Interviewer: The target is the flagellar protein FliJ from Pseudomonadaceae, with this sequence: MSAVEQLDELRRLRVRRAEAQLAGWQARCQQAAAELQCAQARVSEALALLEDEAGQLQALLTAGALPVGQYRSALELLDALEAQRSHLAQQAGEASRQLAEVQAGRDQAQQHWLRRQLQCEALEPFLQQHARRQQRAAEAREESLVEDRPHGALHR

The starting design is a 66-residue minibinder: QEPSITATAEADRFTFSIVSPPDGDSLYLVEVTIVRDGDRLTIDETYRSPSGDEESYRYRFRLRDR

A model of the two together, with the target as the first chain:
């Protein structure tokens, strides 16, 4: 194997390694995005519960017959739901920051892959030149073999 | 004796006046104001003692944006 073919093999290996690293970061991005979506869904569910409970309290007050104990129980539930919503919103913020961090890593891996790809492509003219040299050498050996084996030697 | 309800003309604002006779506590609830402004719900309570002293409490909740 020629030196240029050995270098090509090494550069192609480096491209494959960069591709594997990029694929790993892409998978981590997909996971982080799914976790953010799940966290956002939990916040949305908490908001729906708050909206529903607030509507029930408003209906009770509008009806004009509200025992203080029932009002206090409704307020306590609203307070608990708000604490849960706040906690879930904080978790969604953390998931959003995690996604941003992983996206930055994916961007860096993509730039690294591009550099390796360009290095591999830069070798193409030299590989073509080498292939043409090998073709000419093979043609010269073929012509020499035909010339060294006279046809009439098979008659005898 | 009976709860009093006062509704305002403003959208998403309700004020309720609740009058309960003293039942042995030094404070009793006299007014609840519930206001919704977009994604926020605020509940203000006012308590009064037989001497006329008042204490107020505020609760804030996040709701879906309209």
């Amino acid at each position: 194997m020629s030196a240029v073919e050995q270098l090509d093999e090494l550069r192609r290996l480096r491209v494959r390694r960069a591709e594997a690293q990029l694929a790993g970061w892409q998978a981590r991005c997909q996971q982080a995005a799914a976790e953010l979506q799940c966290a956002q869904a939990r916040v949305s569910e908490a908001l729906a519960l708050l909206e529903d409970e607030a509507g029930q309290l408003q209906a009770l007050l509008t009806a004009g017959a509200l025992p203080v104990g029932q009002y206090r129980s409704a307020l306590e539930l609203l307070d608990a739901l708000e604490a849960q919503r706040s906690h879930l919103a904080q978790q969604a913020g953390e998931a959003s920051r995690q996604l941003a961090e992983v996206q930055a890593g994916r961007d860096q891996a993509q730039q690294h892959w591009l550099r390796r790809q360009l290095q591999c492509e830069a070798l193409e003219p030299f590989l073509q030149q080498h292939a043409r040299r090998q073709q000419r050498a093979a043609e010269a050996r073929e012509e020499s073999l035909v010339e060294d084996r006279p046809h009439g030697a098979l008659h005898r | 004796q009976e709860p009093s309800i006062t509704a305002t003309a403003e959208a998403d604002r309700f004020t309720f006046s609740i009058v309960s006779p003293p039942d042995g506590d030094s404070l009793y609830l006299v007014e609840v104001t519930i206001v919704r402004d977009g994604d926020r719900l605020t509940i203000d309570e006012t308590y009064r003692s037989p001497s006329g002293d008042e204490e107020s409490y505020r609760y804030r909740f996040r709701l879906r944006d309209r």

How does it sit?

Designer: The structures and binding changes here are a model's predictions, not observations. The binder lays its strands across the target's helices. Its Phe16 and Ile34 meet target Leu61, while its Leu29, Val32 and Glu45 gather around target Tyr71. Its tail reaches target Leu47, Ala48 and Leu50.

Interviewer: What happens with R36Y and R62W together?

Designer: Binder Arg36 forms a salt bridge with target Glu51. Binder Arg62 lies against target Glu82 and Arg85, hydrogen-bonding to Glu82 through its backbone. Predicted affinity decreases, and the variant has no reliable placement. Losing the salt bridge could matter, but so could the bulky tryptophan.

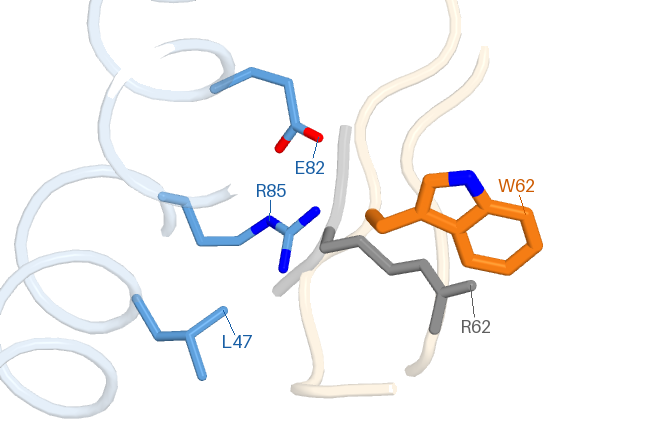
R62W near target Leu47, Glu82 and Arg85, with the old side chain gray, the new one orange and target residues blue. Only one of the repeated predictions is pictured each time, with dashes for its possible hydrogen bonds; the text counts only contacts that most of the models share.

Interviewer: And V32E with R62H?

Designer: Binder Val32 rests on target Tyr71, and Arg62 sits near the like charge of target Arg85. The variant is a poorer predicted binder, with an uncertain pose. Glutamate may be costly in a hydrophobic contact, though the histidine could also be responsible.

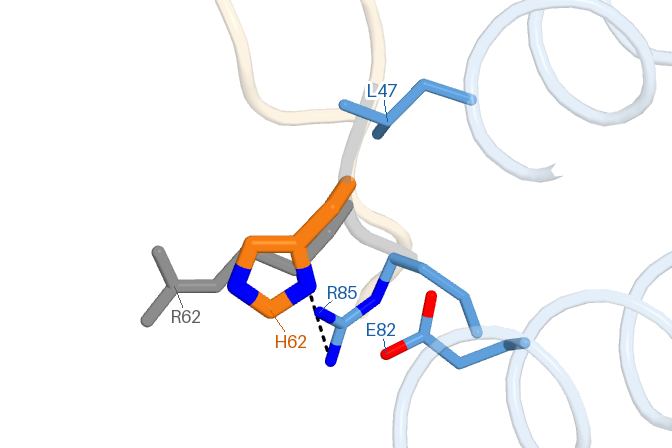
R62H beside target Leu47, Glu82 and Arg85.

Interviewer: What about R66W, at the binder's tip?

Designer: Arg66 only grazes target Glu51. By the model, this variant is less likely to bind, and it finds no convincing position. So faint a contact explains little, although a positive charge may help near that glutamate.

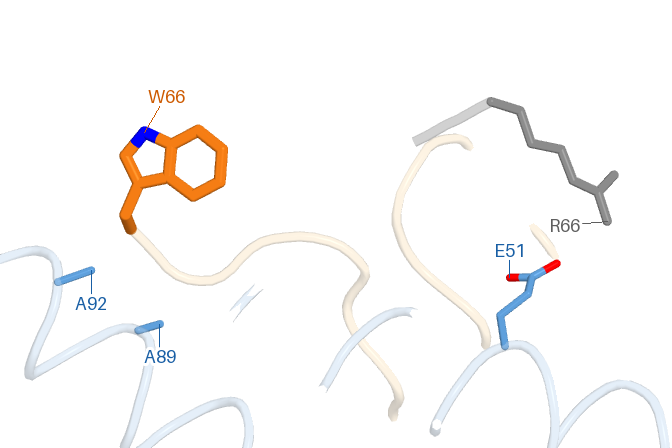
R66W with target Glu51, Ala89 and Ala92, the variant overlaid on the earlier pose.

Interviewer: How does L63V fare?

Designer: Leu63, in the binder's tail, leans on target Leu50. Predicted affinity is about the same. Valine keeps that contact, and binder Phe14 picks up target Thr62. A smaller hydrophobic group seems sufficient, but the starting design remains the current lead.

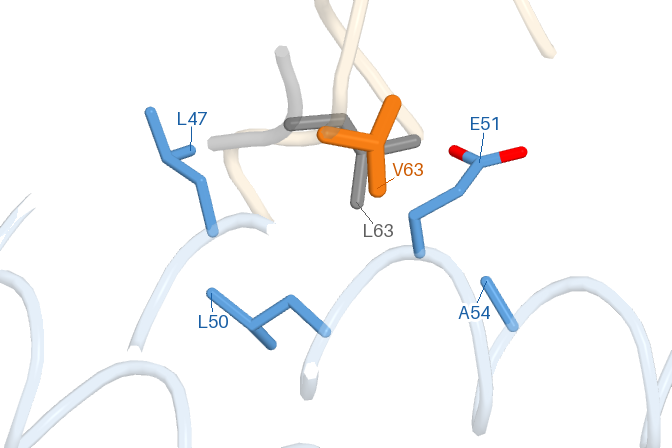
L63V among target Leu47, Leu50, Glu51 and Ala54.

Interviewer: What does F14W do?

Designer: Phe14, on the binder's second strand, lies against target Gln58. The substitution is predicted to strengthen binding, so this becomes the current lead. Tryptophan has the same partner. Its broader ring may cover the glutamine better, but no new contact accounts for the gain.

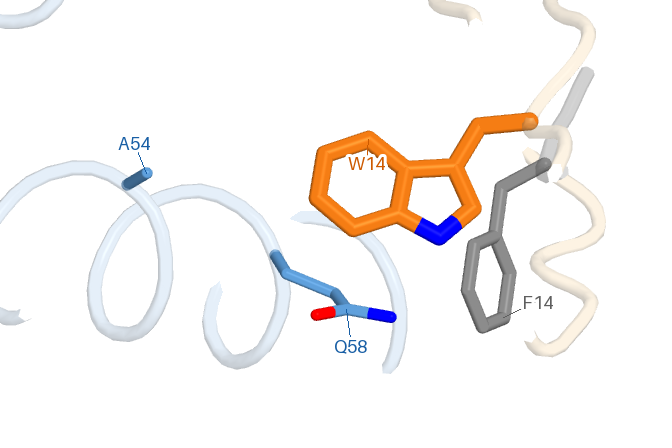
F14W next to target Ala54 and Gln58.

Interviewer: Suppose that design takes Y47F and R64L.

Designer: Binder Tyr47 hydrogen-bonds to target Arg72, and binder Arg64 rests against target Ala48. Predicted affinity decreases sharply, leaving no trustworthy pose. Phenylalanine lacks the hydroxyl for that bond, and leucine removes a charge and shortens the reach. This pair alone cannot show which matters.

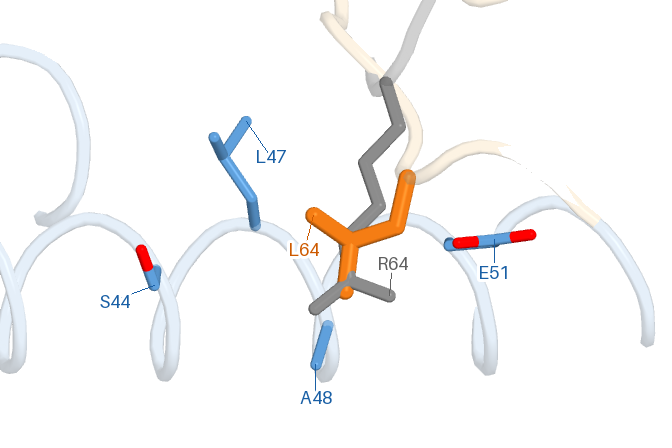
R64L with target Ser44, Leu47, Ala48 and Glu51.

Interviewer: What about I43V?

Designer: Ile43, on the binder's fourth strand, just brushes target Tyr71, Leu75 and Leu78. The variant is about as likely to bind, by the model. Valine settles against Leu75, and binder Trp14 gains a hydrogen bond to target Thr62. The extra methyl group appears dispensable, though the current lead keeps it.

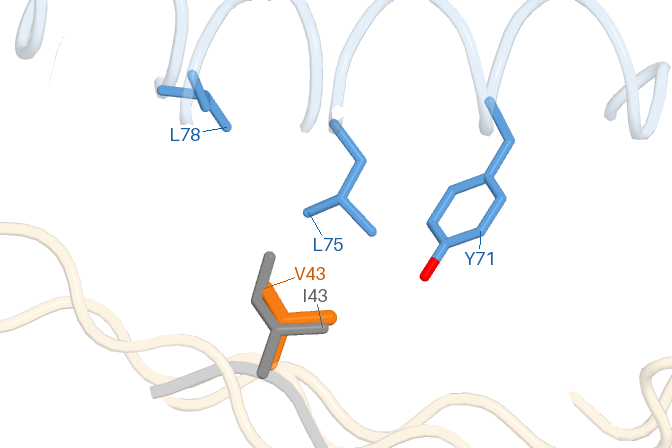
I43V facing target Tyr71, Leu75 and Leu78.

Interviewer: And R64L by itself?

Designer: Again this replaces the binder arginine lying on target Ala48. It is a much poorer predicted binder, with no dependable placement. R64L is therefore enough for a large predicted loss without Y47F. Arginine's length or charge probably matters more than its modest contact suggests.

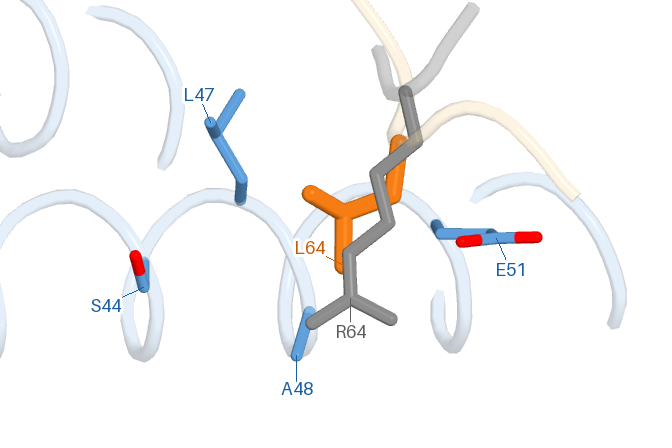
R64L near target Ser44, Leu47, Ala48 and Glu51.

Interviewer: How about F61M with L63P?

Designer: Binder Phe61 nestles against target Leu75, Leu78 and Glu82, and Leu63 touches target Leu50. Together the substitutions are predicted to weaken binding greatly, and the pose is unresolved. Methionine gives up a flat, rigid ring, while proline constrains the backbone in a way valine does not. Either could unsettle the tail.

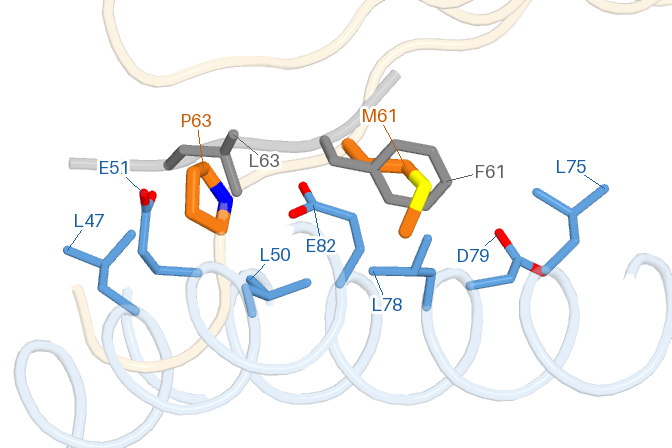
F61M and L63P overlaid on the earlier pose, with target Leu50, Leu75, Leu78 and Glu82.

Interviewer: What comes of A9R with Y59H?

Designer: Ala9, on the binder's first strand, skims target Gln58 and Thr62. Tyr59, on its fifth, rests on target Leu75. Predicted affinity increases greatly, and both substitutions join F14W in the current lead.

Arg9 makes no lasting target contact. His59 keeps Leu75 and also touches and hydrogen-bonds to target Asp79, a fitting job for a polar ring. Elsewhere, binder Pro3 and Ile5 form backbone hydrogen bonds with the backbones of target Leu66 and Gly64, respectively, and Ile5 meets target Leu61. Binder Glu45 stops pressing on target Tyr71. Both the histidine's bond and this grip on the target's loop plausibly help, but neither substitution can take sole credit.

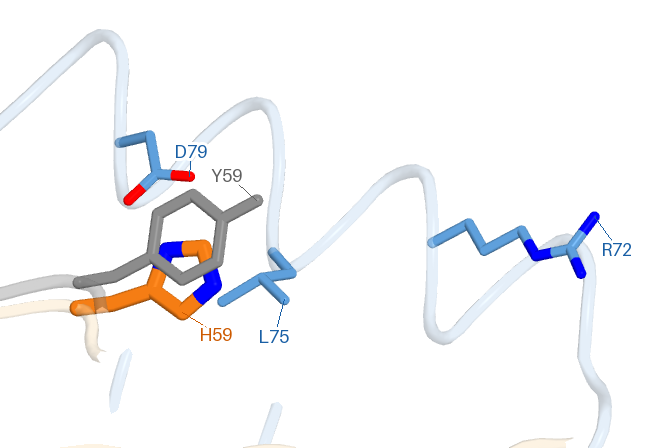
Y59H beside target Arg72, Leu75 and Asp79.

Interviewer: What does I5L do from there?

Designer: Binder Ile5 fits against target Leu61, Gly64, Ala65 and Leu66, with its backbone bond to Gly64. The variant is less likely to bind, by the model. Leu5 bonds to the Leu66 backbone instead and touches target Tyr71, while binder Pro3 and Ile18 lose their respective bond and packing with Leu66. Isoleucine branches closer to the backbone, which may hold the strand in better alignment with the loop.

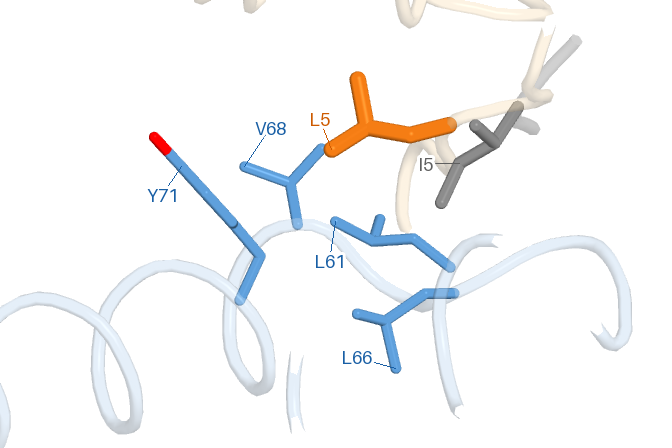
I5L with target Leu61, Leu66, Val68 and Tyr71, the old binder overlaid on the new pose.

Interviewer: And R64L in the current lead?

Designer: Here binder Arg64 lies along target Leu47 and Ala48 and hydrogen-bonds to the backbone of target Ser44. Predicted affinity decreases steeply. Leucine retains only Leu47, and the distant backbone bonds from binder Pro3 and Ile5 to the target's loop disappear. The long, polar arginine may steady the whole pose. Its Ser44 bond is probably only part of the reason, since the earlier design suffers from R64L without having that bond.

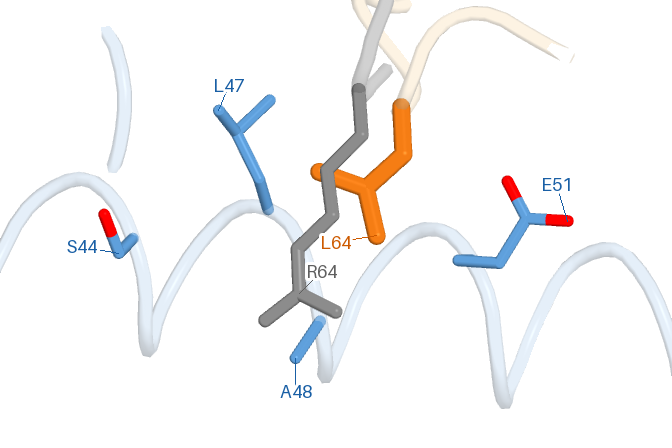
R64L alongside target Ser44, Leu47, Ala48 and Glu51.

Interviewer: Does I34L make a difference?

Designer: Ile34, on the binder's third strand, now rests on target Gln58. Predicted binding is essentially unchanged, and the current lead stays. Leucine makes the same contact, so this spot seems to accept either branching pattern.

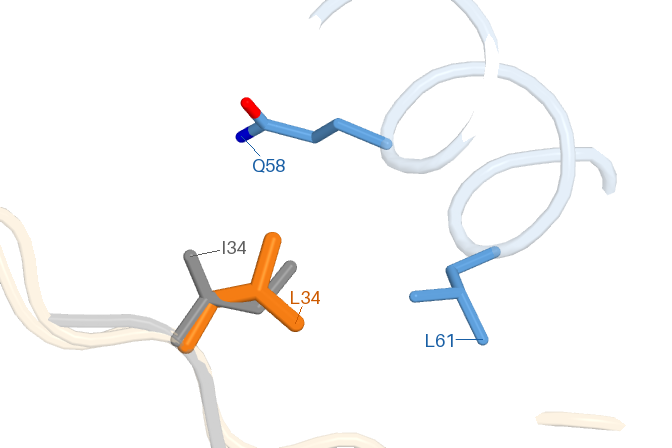
I34L near target Gln58 and Leu61.

Interviewer: What if I5L comes with I18A?

Designer: Binder Ile5 lies along the target's loop, and binder Ile18 touches Leu66 there. The result is a poorer predicted binder. Ala18 has no persistent contact. Leu5 meets target Leu61 and Tyr71 and bonds to the Leu66 backbone, while binder Pro3 moves its backbone bond to target Val68. The strand seems to slip along the loop. Since I5L alone also lowers predicted affinity, the alanine's share is unclear.

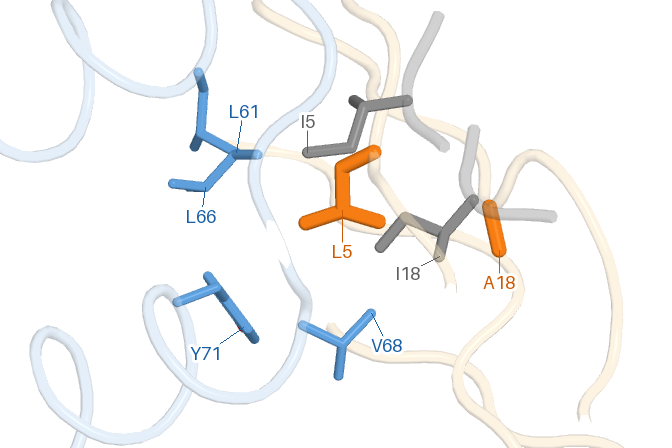
I5L and I18A with target Leu61, Leu66, Val68 and Tyr71, the old binder overlaid on the new pose.

Interviewer: How do S4T and Y47F fare?

Designer: Binder Ser4 lightly touches target Gly64 and Ala65, and binder Tyr47 no longer has a regular partner on the target. The pair is predicted to weaken binding. Thr4 holds no stable contact, and Phe47 only grazes target Arg72. These contacts do not explain the loss.

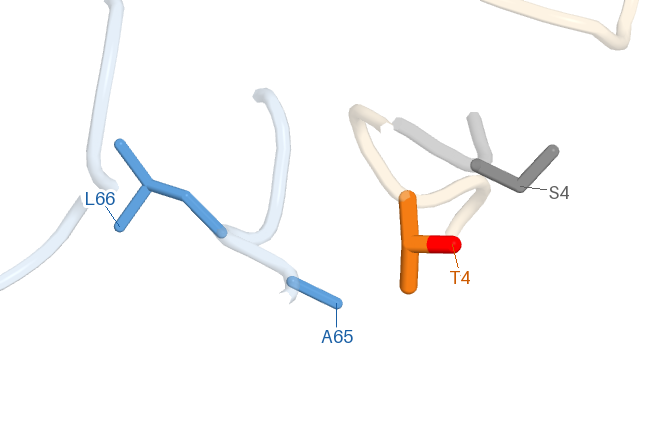
S4T by target Ala65 and Leu66, the old binder overlaid on the new pose.

Interviewer: What about F16L?

Designer: Phe16, on the binder's second strand, covers target Leu61 and Thr62. By the model, the variant is far less likely to bind. Leucine keeps Leu61 but not Thr62, and the backbone bonds from binder Pro3 and Ile5 to the loop are lost. The broad ring probably fills space that supports the neighboring strand's grip.

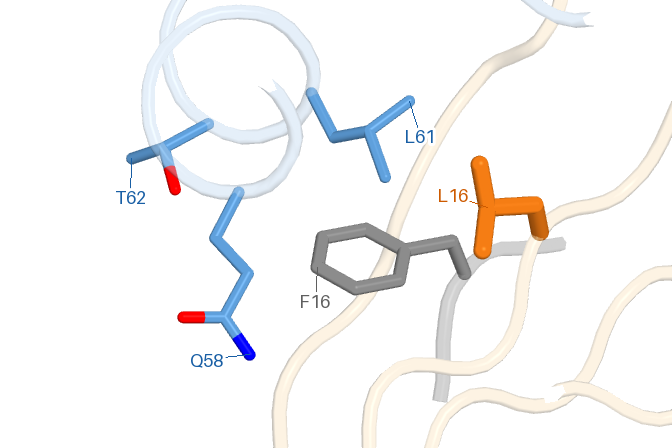
F16L facing target Gln58, Leu61 and Thr62.

Interviewer: And I5S together with H59N?

Designer: Binder Ile5 lines the target's loop, while binder His59 touches target Leu75 and Asp79 and hydrogen-bonds to the latter. Predicted affinity decreases dramatically. Ser5 bonds to the backbone of target Leu66 but gives up isoleucine's packing, and Asn59 keeps only Leu75. Serine is likely too small and polar, and asparagine may fall short of Asp79, but their effects cannot be separated.

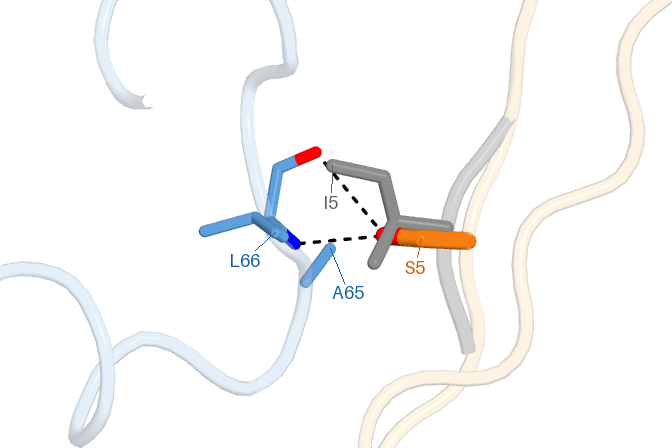
I5S near target Ala65 and Leu66, the old binder overlaid on the new pose.

Interviewer: What happens when I5L and R64L are combined?

Designer: Binder Ile5 holds target Leu61 and the loop, and binder Arg64 holds target Ser44, Leu47 and Ala48. This is a much poorer predicted binder. Leu5 again shifts to target Tyr71 and the Leu66 backbone. The binder's new Leu64 touches target Leu47 and Glu51 but has no bond to Ser44. Each substitution lowers predicted affinity alone, and both ends of the interface appear disturbed.

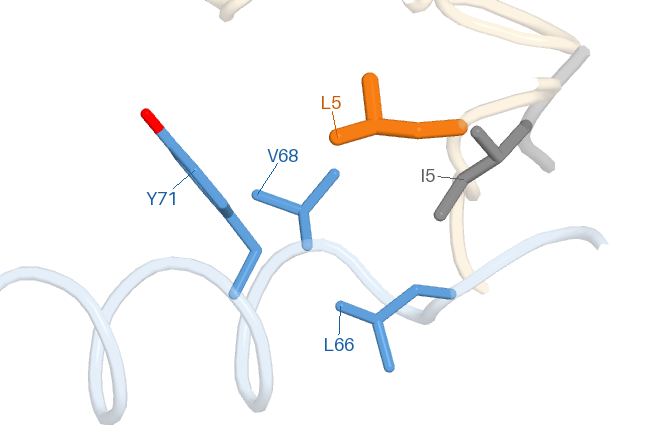
I5L with target Leu66, Val68 and Tyr71, the old binder overlaid on the new pose.

Interviewer: Which design is best overall?

Designer: The one carrying A9R, F14W and Y59H. It is a far better predicted binder than the start, and the model is confident in its interface. Its sequence is: QEPSITATREADRWTFSIVSPPDGDSLYLVEVTIVRDGDRLTIDETYRSPSGDEESYRHRFRLRDR

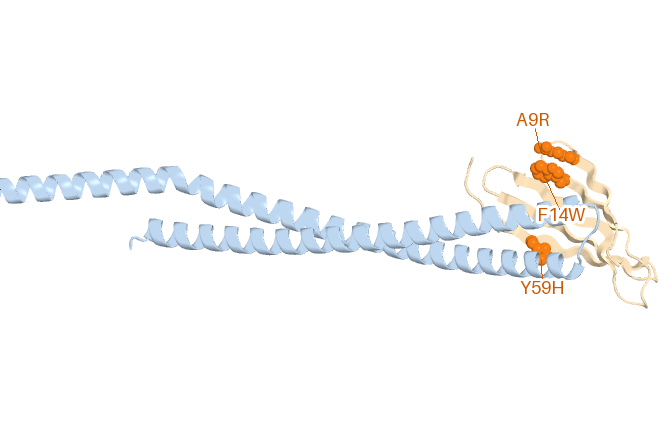
The whole final complex, with the target pale blue, the binder pale orange and side chains that differ from the start as orange spheres.

Interviewer: So what does this target want from a binder?

Designer: The predictions favor backbone pairing with the target's Gly64 to Leu66 loop, supported by isoleucine at binder position 5 and phenylalanine at 16, both against target Leu61. They favor tryptophan over phenylalanine at binder position 14, and a long, polar arginine at 64, beside target Ser44, Leu47 and Ala48. Histidine at binder position 59 suits target Leu75 and Asp79, though its predicted benefit comes paired with Arg9.

Less certainly, since they change only in pairs, the predictions favor keeping binder Val32 against target Tyr71, Arg36 opposite target Glu51, and Phe61 against target Leu78. Binder positions 34, 43 and 63 tolerate the similar hydrophobic residues tried. The substitutions to avoid are leucine at 5, 16 or 64 and tryptophan at 66. At this site, a hydrophobic replacement can keep some contacts and still lower predicted affinity, so shape and reach appear to matter as much as hydrophobicity.